Design review of a minibinder against a VOC domain-containing protein

The target was a VOC domain-containing protein from an unclassified Novosphingobium.

Target sequence: MQITRRIDHVAWMVRPENHDAAVEKLSKLFDVTFEADDGGPDFGLRITWSWSAGLEVLSPCGDRAIPHCDMGWKFIETKGEGLFAVVFGVDDVEATIERARSLGYDPSPLLSLPETDKPWRKRVQECTESVMEYWLDGNLAIGRIITDEGGPQV

Starting binder sequence: MSLRKKLRRWLYKQVKKYGGDDTMLEQIFWLKFKEIIDEIPEDLDLEDVKEELEKEMDEYFEELSKILKKNR

All structures and effects on binding described here were inferred by computation, and none was measured.

Trial 1. The substitution I28D, in helix 2 of the starting binder, was predicted to destabilize the complex severely. Ile28 had rested against the target's Pro67, whereas the aspartate variant could not be placed on the target with confidence. A proline ring offers a nonpolar surface, and a carboxylate there would probably shed water with little compensation. The starting design remained the template, the best design so far and the basis for the next trial.

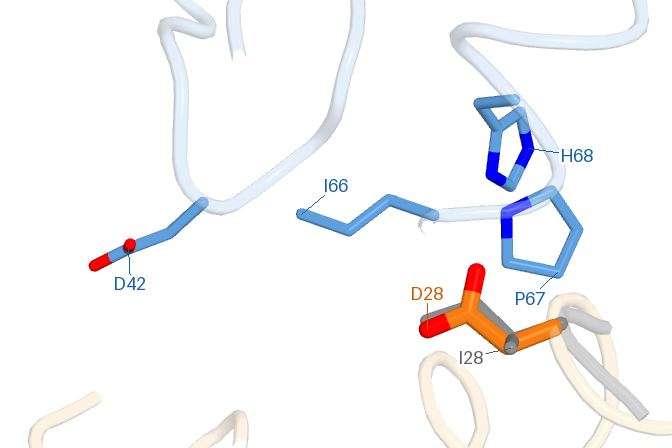
The I28D substitution beside target Asp42, Ile66, Pro67 and His68, with the old side chain in gray, the new one in orange and target residues in blue. These views use one predicted model apiece and draw its polar contacts as dashes; only those that persist from model to model count as bonds in the text.

Trial 2. With Y60Q in helix 3, predicted binding was much weaker. The template's Tyr60 made a hydrogen bond to the backbone of target Ala65 and lay against target Pro67. With glutamine, no reliable binding mode emerged. Glutamine can form hydrogen bonds, but it is shorter and more flexible than tyrosine and may have been unable to hold a polar group in the same place. The substitution was dropped.

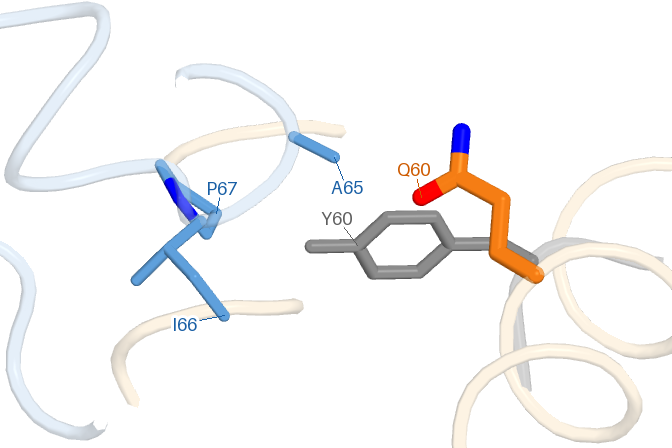
Y60Q, with the variant laid onto the earlier design's pose, near target Ala65, Ile66 and Pro67.

Trial 3. Y60E put glutamate at the same position, and the modelled interface deteriorated sharply. The binder's placement was again uncertain, leaving nothing to compare with the tyrosine's contacts to target Ala65 and Pro67. Glutamate lacks the ring and, when charged, cannot donate a hydrogen bond, so it was plausibly a poor match for this loop. The template kept Tyr60.

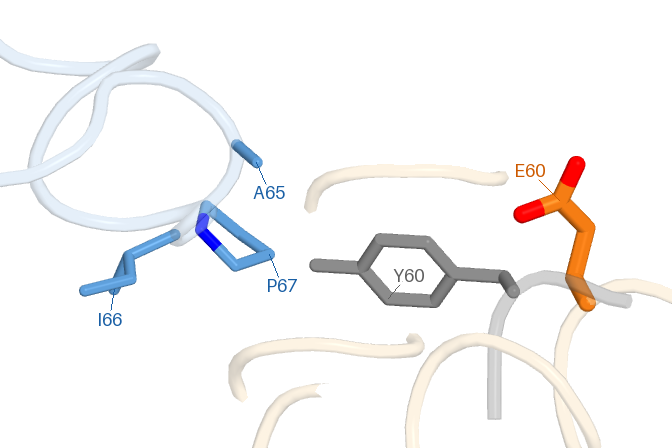
Y60E shown with target Ala65, Ile66 and Pro67.

Trial 4. L31F in helix 2 and Y60F in helix 3 were together predicted to diminish binding greatly. Leu31 had touched target Pro67, His68 and Met71, while Phe31 met only His68. Phe60 still leaned on Pro67 but had no hydroxyl for the bond to the Ala65 backbone, and binder Tyr12 lost its contact with target Arg101. Either substitution could have been responsible, and this trial alone could not separate them. The pair was not carried forward.

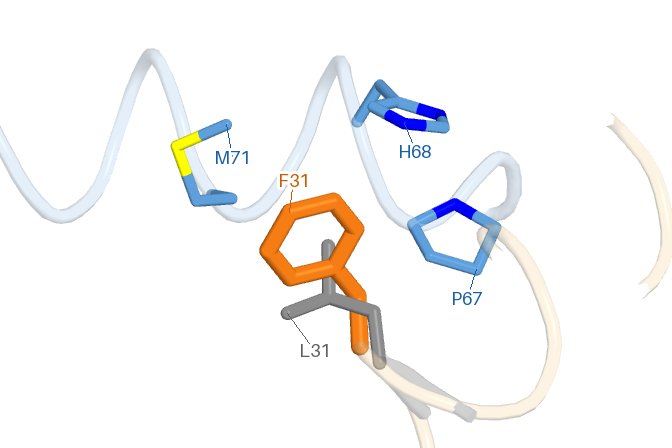
The L31F substitution among target Pro67, His68 and Met71.

Trial 5. Y60K was predicted to destabilize the complex markedly. Where tyrosine had engaged target Ala65 and Pro67, lysine left the binder without a well-defined position. Lysine has length and a hydrogen bond donor, so the result suggested that these were insufficient without a rigid ring to position the donor. The template stayed as it was.

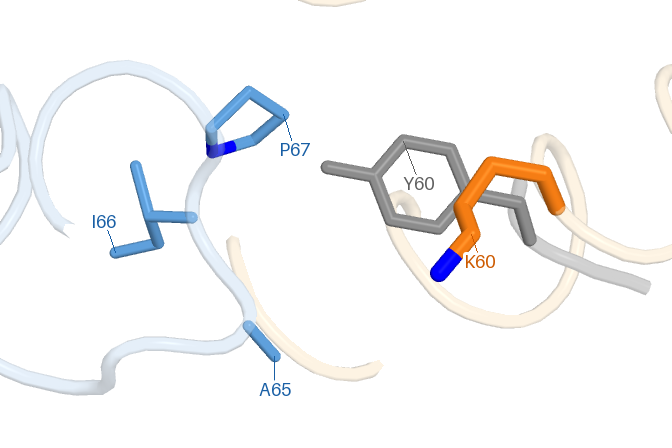
Y60K next to target Ala65, Ile66 and Pro67.

Trial 6. With R9N in helix 1 and M24L in helix 2, the modelled interface improved. Arg9 had formed a salt bridge with target Asp106 and hydrogen bonds to the backbones of Arg101 and Tyr105, while Asn9 simply hydrogen-bonded to Arg101. Leu24 kept the methionine's contact with target Phe43 and also reached Leu111. Elsewhere, binder Lys5 lost its bond to the backbone of target Gly104, and binder Tyr60 came away from target Pro67. A branched leucine fitting between hydrophobic residues may have outweighed these losses, although neither substitution was tried alone. Both entered the new template.

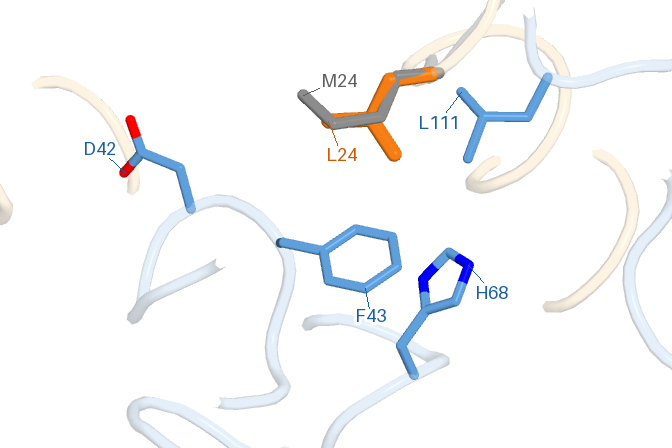
M24L with target Asp42, Phe43, His68 and Leu111.

Trial 7. R8E in helix 1 and L68E in helix 3 made predicted binding far weaker. Arg8 had lain against target Asp106 in a salt bridge, and Leu68 had contacted target Asp42. The variant gave no trustworthy bound arrangement. Each substitution put a negative charge at a position that had faced an aspartate, so repulsion was a likely cause, though the share of each was unknown. Neither was kept.

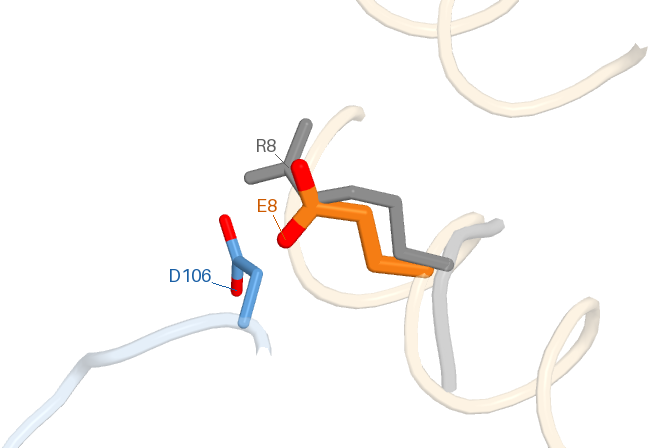
R8E and target Asp106.

Trial 8. The helix 3 substitutions E63Q and N71F were predicted to diminish binding. Glu63 had only grazed target Ala65, and Gln63 made no lasting contact. Asn71 had hydrogen-bonded to target Asp42 and the backbone of Pro41, whereas Phe71 lay against Pro41, Asp63 and Ile66 without those bonds. Binder Tyr60 also lost its bond to target Ala65, and binder Ile67 its contact with Asp63. In helix 1, Lys5 gained a bond to the backbone of target Tyr105, and Tyr12 met target Ile97 and Ser108. The added contacts apparently did not repay the losses along helix 3, and the template was unchanged.

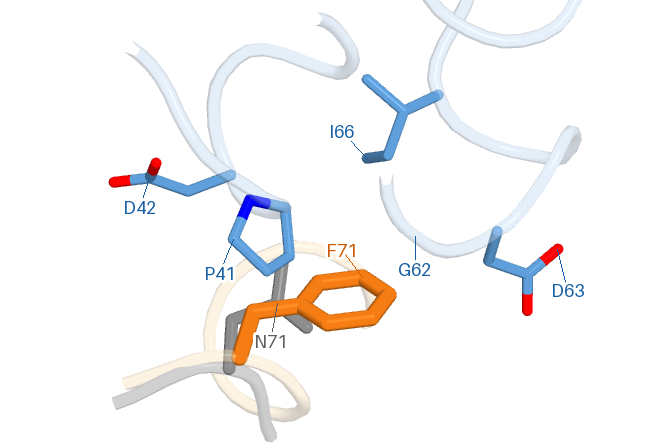
N71F near target Pro41, Asp42, Gly62, Asp63 and Ile66.

Trial 9. L31F, this time alone, was predicted to stabilize the complex. In the template, Leu31 touched target Pro67 and His68. Phe31 kept Pro67, left His68 and extended to Met71, Ser108 and Val131, suggesting that the larger ring filled space that leucine had left open. Binder Ile28 and Leu64 both gained contact with target Ile66, and binder Lys5 bonded to the backbone of target Tyr105. In hindsight, this pointed to Y60F as the likelier liability in trial 4, although the template had changed in between. L31F was carried forward with R9N and M24L.

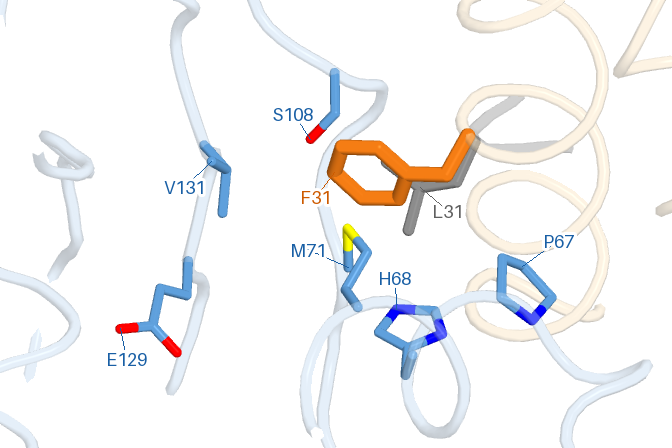
L31F with target Pro67, His68, Met71, Ser108, Glu129 and Val131.

Trial 10. Predicted binding was weaker with K13D in helix 1 and I28D in helix 2. Position 13 had no stable contact with the target before or after. Asp28 stayed against target Pro67 and hydrogen-bonded to His68, but gave up the isoleucine's contact with Ile66. Binder Phe31 lost Pro67 as Tyr60 regained it, binder Tyr12 traded target Pro109 for a bond to the Pro107 backbone, and binder Lys5 lost its bond to Tyr105. The new polar contact seemed a poor exchange for hydrophobic packing, though an effect of reversing the charge at position 13 could not be excluded. Both substitutions were discarded.

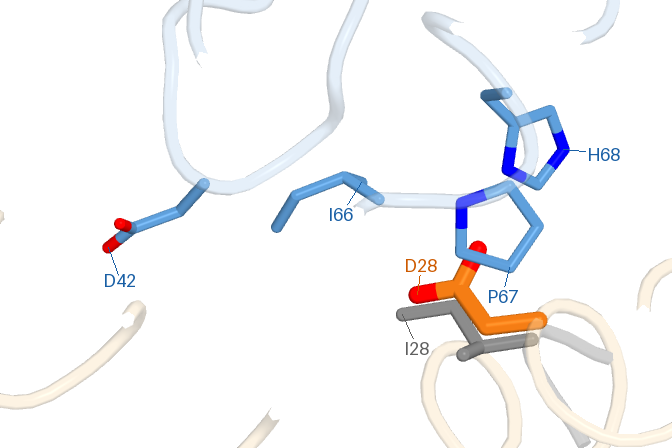
I28D alongside target Asp42, Ile66, Pro67 and His68.

Trial 11. The modelled interface deteriorated greatly with W30F in helix 2. Trp30 had covered the target loop from Asp106 through Pro109, while the smaller Phe30 retained Pro107, Ser108 and Pro109 but no longer reached Asp106. Binder Tyr12 again switched from target Pro109 to the Pro107 backbone, and the bond from binder Lys5 to target Tyr105 disappeared. The full breadth of the indole probably helped seat the binder on this loop. Trp30 was retained.

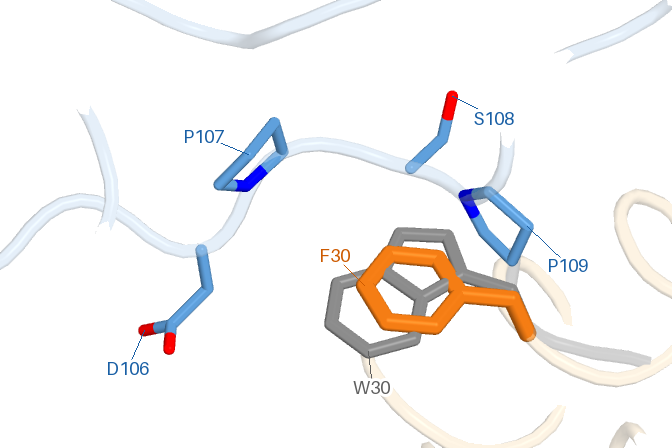
W30F against target Asp106, Pro107, Ser108 and Pro109.

Trial 12. L68A was predicted to diminish binding substantially. Leu68 had pressed against target Asp42, which alanine scarcely reached, and binder Leu64 lost its contact with target Ile66. Although its partner was charged, the leucine appeared to supply useful bulk, perhaps steadying this end of helix 3 on the target. The template kept Leu68.

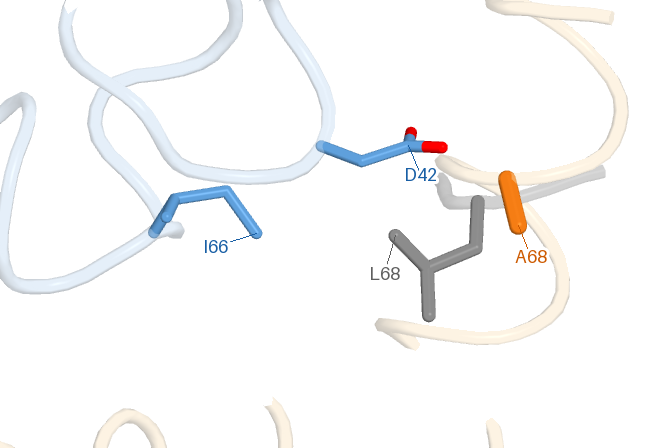
L68A with target Asp42 and Ile66.

Trial 13. W30F combined with E59K in helix 3 was predicted to destabilize the complex. Phe30 again fell short of target Asp106, with the same changes at binder Lys5 and Tyr12 as in trial 11. Neither Glu59 nor Lys59 engaged the target consistently. The setback was smaller than with W30F alone, so E59K may have offset part of it, but the contacts did not show how. Neither substitution was adopted.

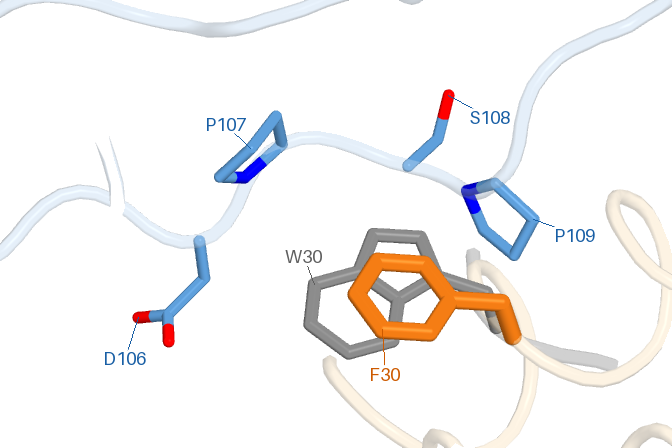
W30F beside the target loop from Asp106 to Pro109.

Trial 14. Y60F on its own left predicted binding much weaker. Removing the hydroxyl eliminated the hydrogen bond to the backbone of target Ala65, and the remaining ring only brushed Ala65 and Pro67. Binder Ile28 and Leu64 also both lost target Ile66. Taken with the glutamine, glutamate and lysine variants, this suggested that the position needed the ring and hydroxyl together, the ring holding the hydroxyl where it could bond. Tyr60 stayed in the template.

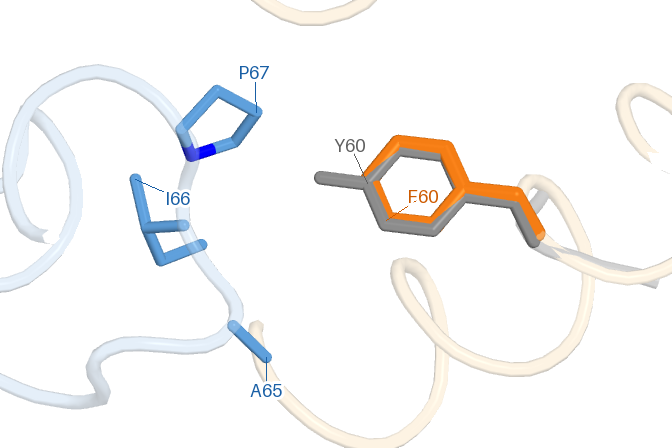
Y60F near target Ala65, Ile66 and Pro67.

Trial 15. With K34R and E35R in helix 2, the modelled interface deteriorated. Lys34 had made only marginal contact with target Asp106, and Arg34 hydrogen-bonded to its backbone. Glu35 had formed a salt bridge with target Lys74 despite lying near the negative Asp70. Arg35 touched target Tyr134 but brought a positive charge close to Lys74. Binder Lys5 and Tyr12 shifted as in trial 11. Turning a salt bridge into a repulsion was the most plausible cause, though neither substitution was isolated. The pair was set aside.

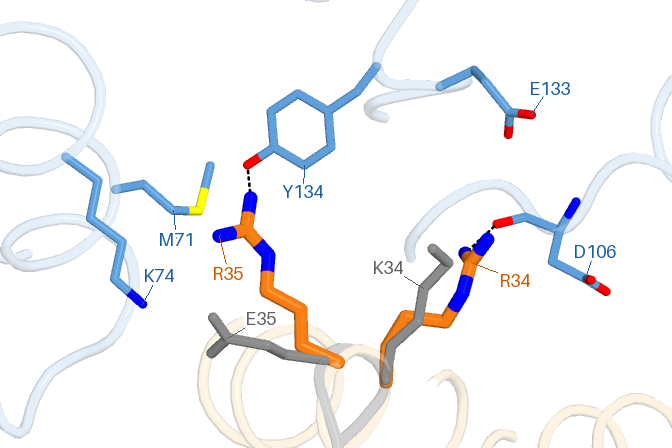
E35R and K34R with target Met71, Lys74, Asp106, Glu133 and Tyr134.

Trial 16. R8K together with I28D was predicted to destabilize the complex strongly. Lys8 preserved the arginine's packing and salt bridge with target Asp106. Asp28 again touched target Pro67 and bonded to His68 while losing Ile66. Binder Phe31 no longer met Pro67, and binder Asn71 no longer rested on target Pro41. The earlier results cast suspicion on Asp28, but the contacts did not clearly explain why the loss exceeded that in trial 10, and R8K could not be assumed harmless. Neither was carried forward.

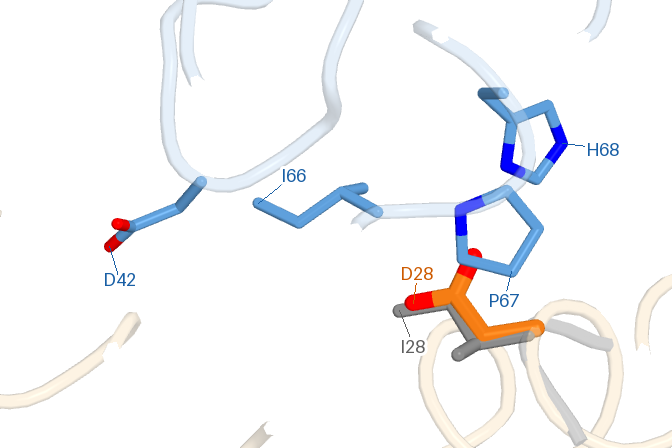
I28D in the setting of target Asp42, Ile66, Pro67 and His68.

The best design overall was the template from trial 9, carrying R9N, M24L and L31F. Its interface was modelled with confidence, and its predicted binding was far stronger than that of the starting design.

Final binder sequence: MSLRKKLRNWLYKQVKKYGGDDTLLEQIFWFKFKEIIDEIPEDLDLEDVKEELEKEMDEYFEELSKILKKNR

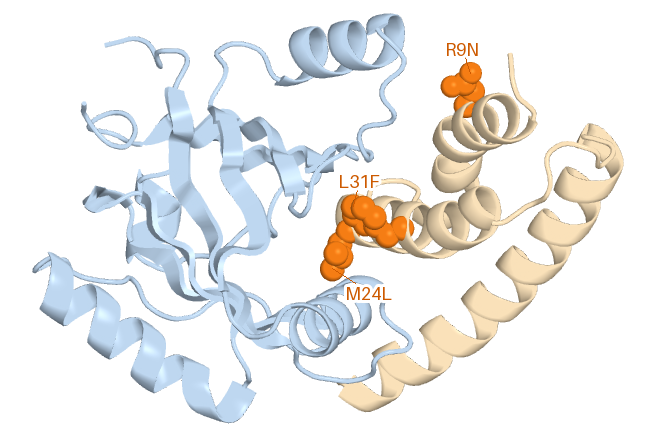
The whole final complex, with the target in pale blue, the binder in pale orange and the side chains introduced by R9N, M24L and L31F as orange spheres.

For a binder to this target, the predictions favored a hydrophobic face on helix 2: Leu24 against target Phe43 and Leu111, Ile28 against Ile66 and Pro67, the broad ring of Trp30 along Asp106 to Pro109, and Phe31 reaching Met71 and Val131. On helix 3 they favored tyrosine at position 60, bonded to the backbone of target Ala65, and the bulk of leucine at position 68.

Around this core, the predictions favored complementary polar groups, with binder Arg8 facing target Asp106, Glu35 facing Lys74, Asn9 bonding to Arg101 and Asn71 bonding to Asp42. The evidence for these, as for Leu24, came only from paired substitutions. Binder Lys5, Tyr12, Thr23, Gln27, Leu64 and Ile67 also lined the modelled interface but were never varied. The changes to avoid, on these predictions, were aspartate at binder position 28, smaller side chains at 30 or 68, loss of the ring or hydroxyl at 60, and probably an acidic residue facing target Asp42 or Asp106 or a basic one facing target Lys74.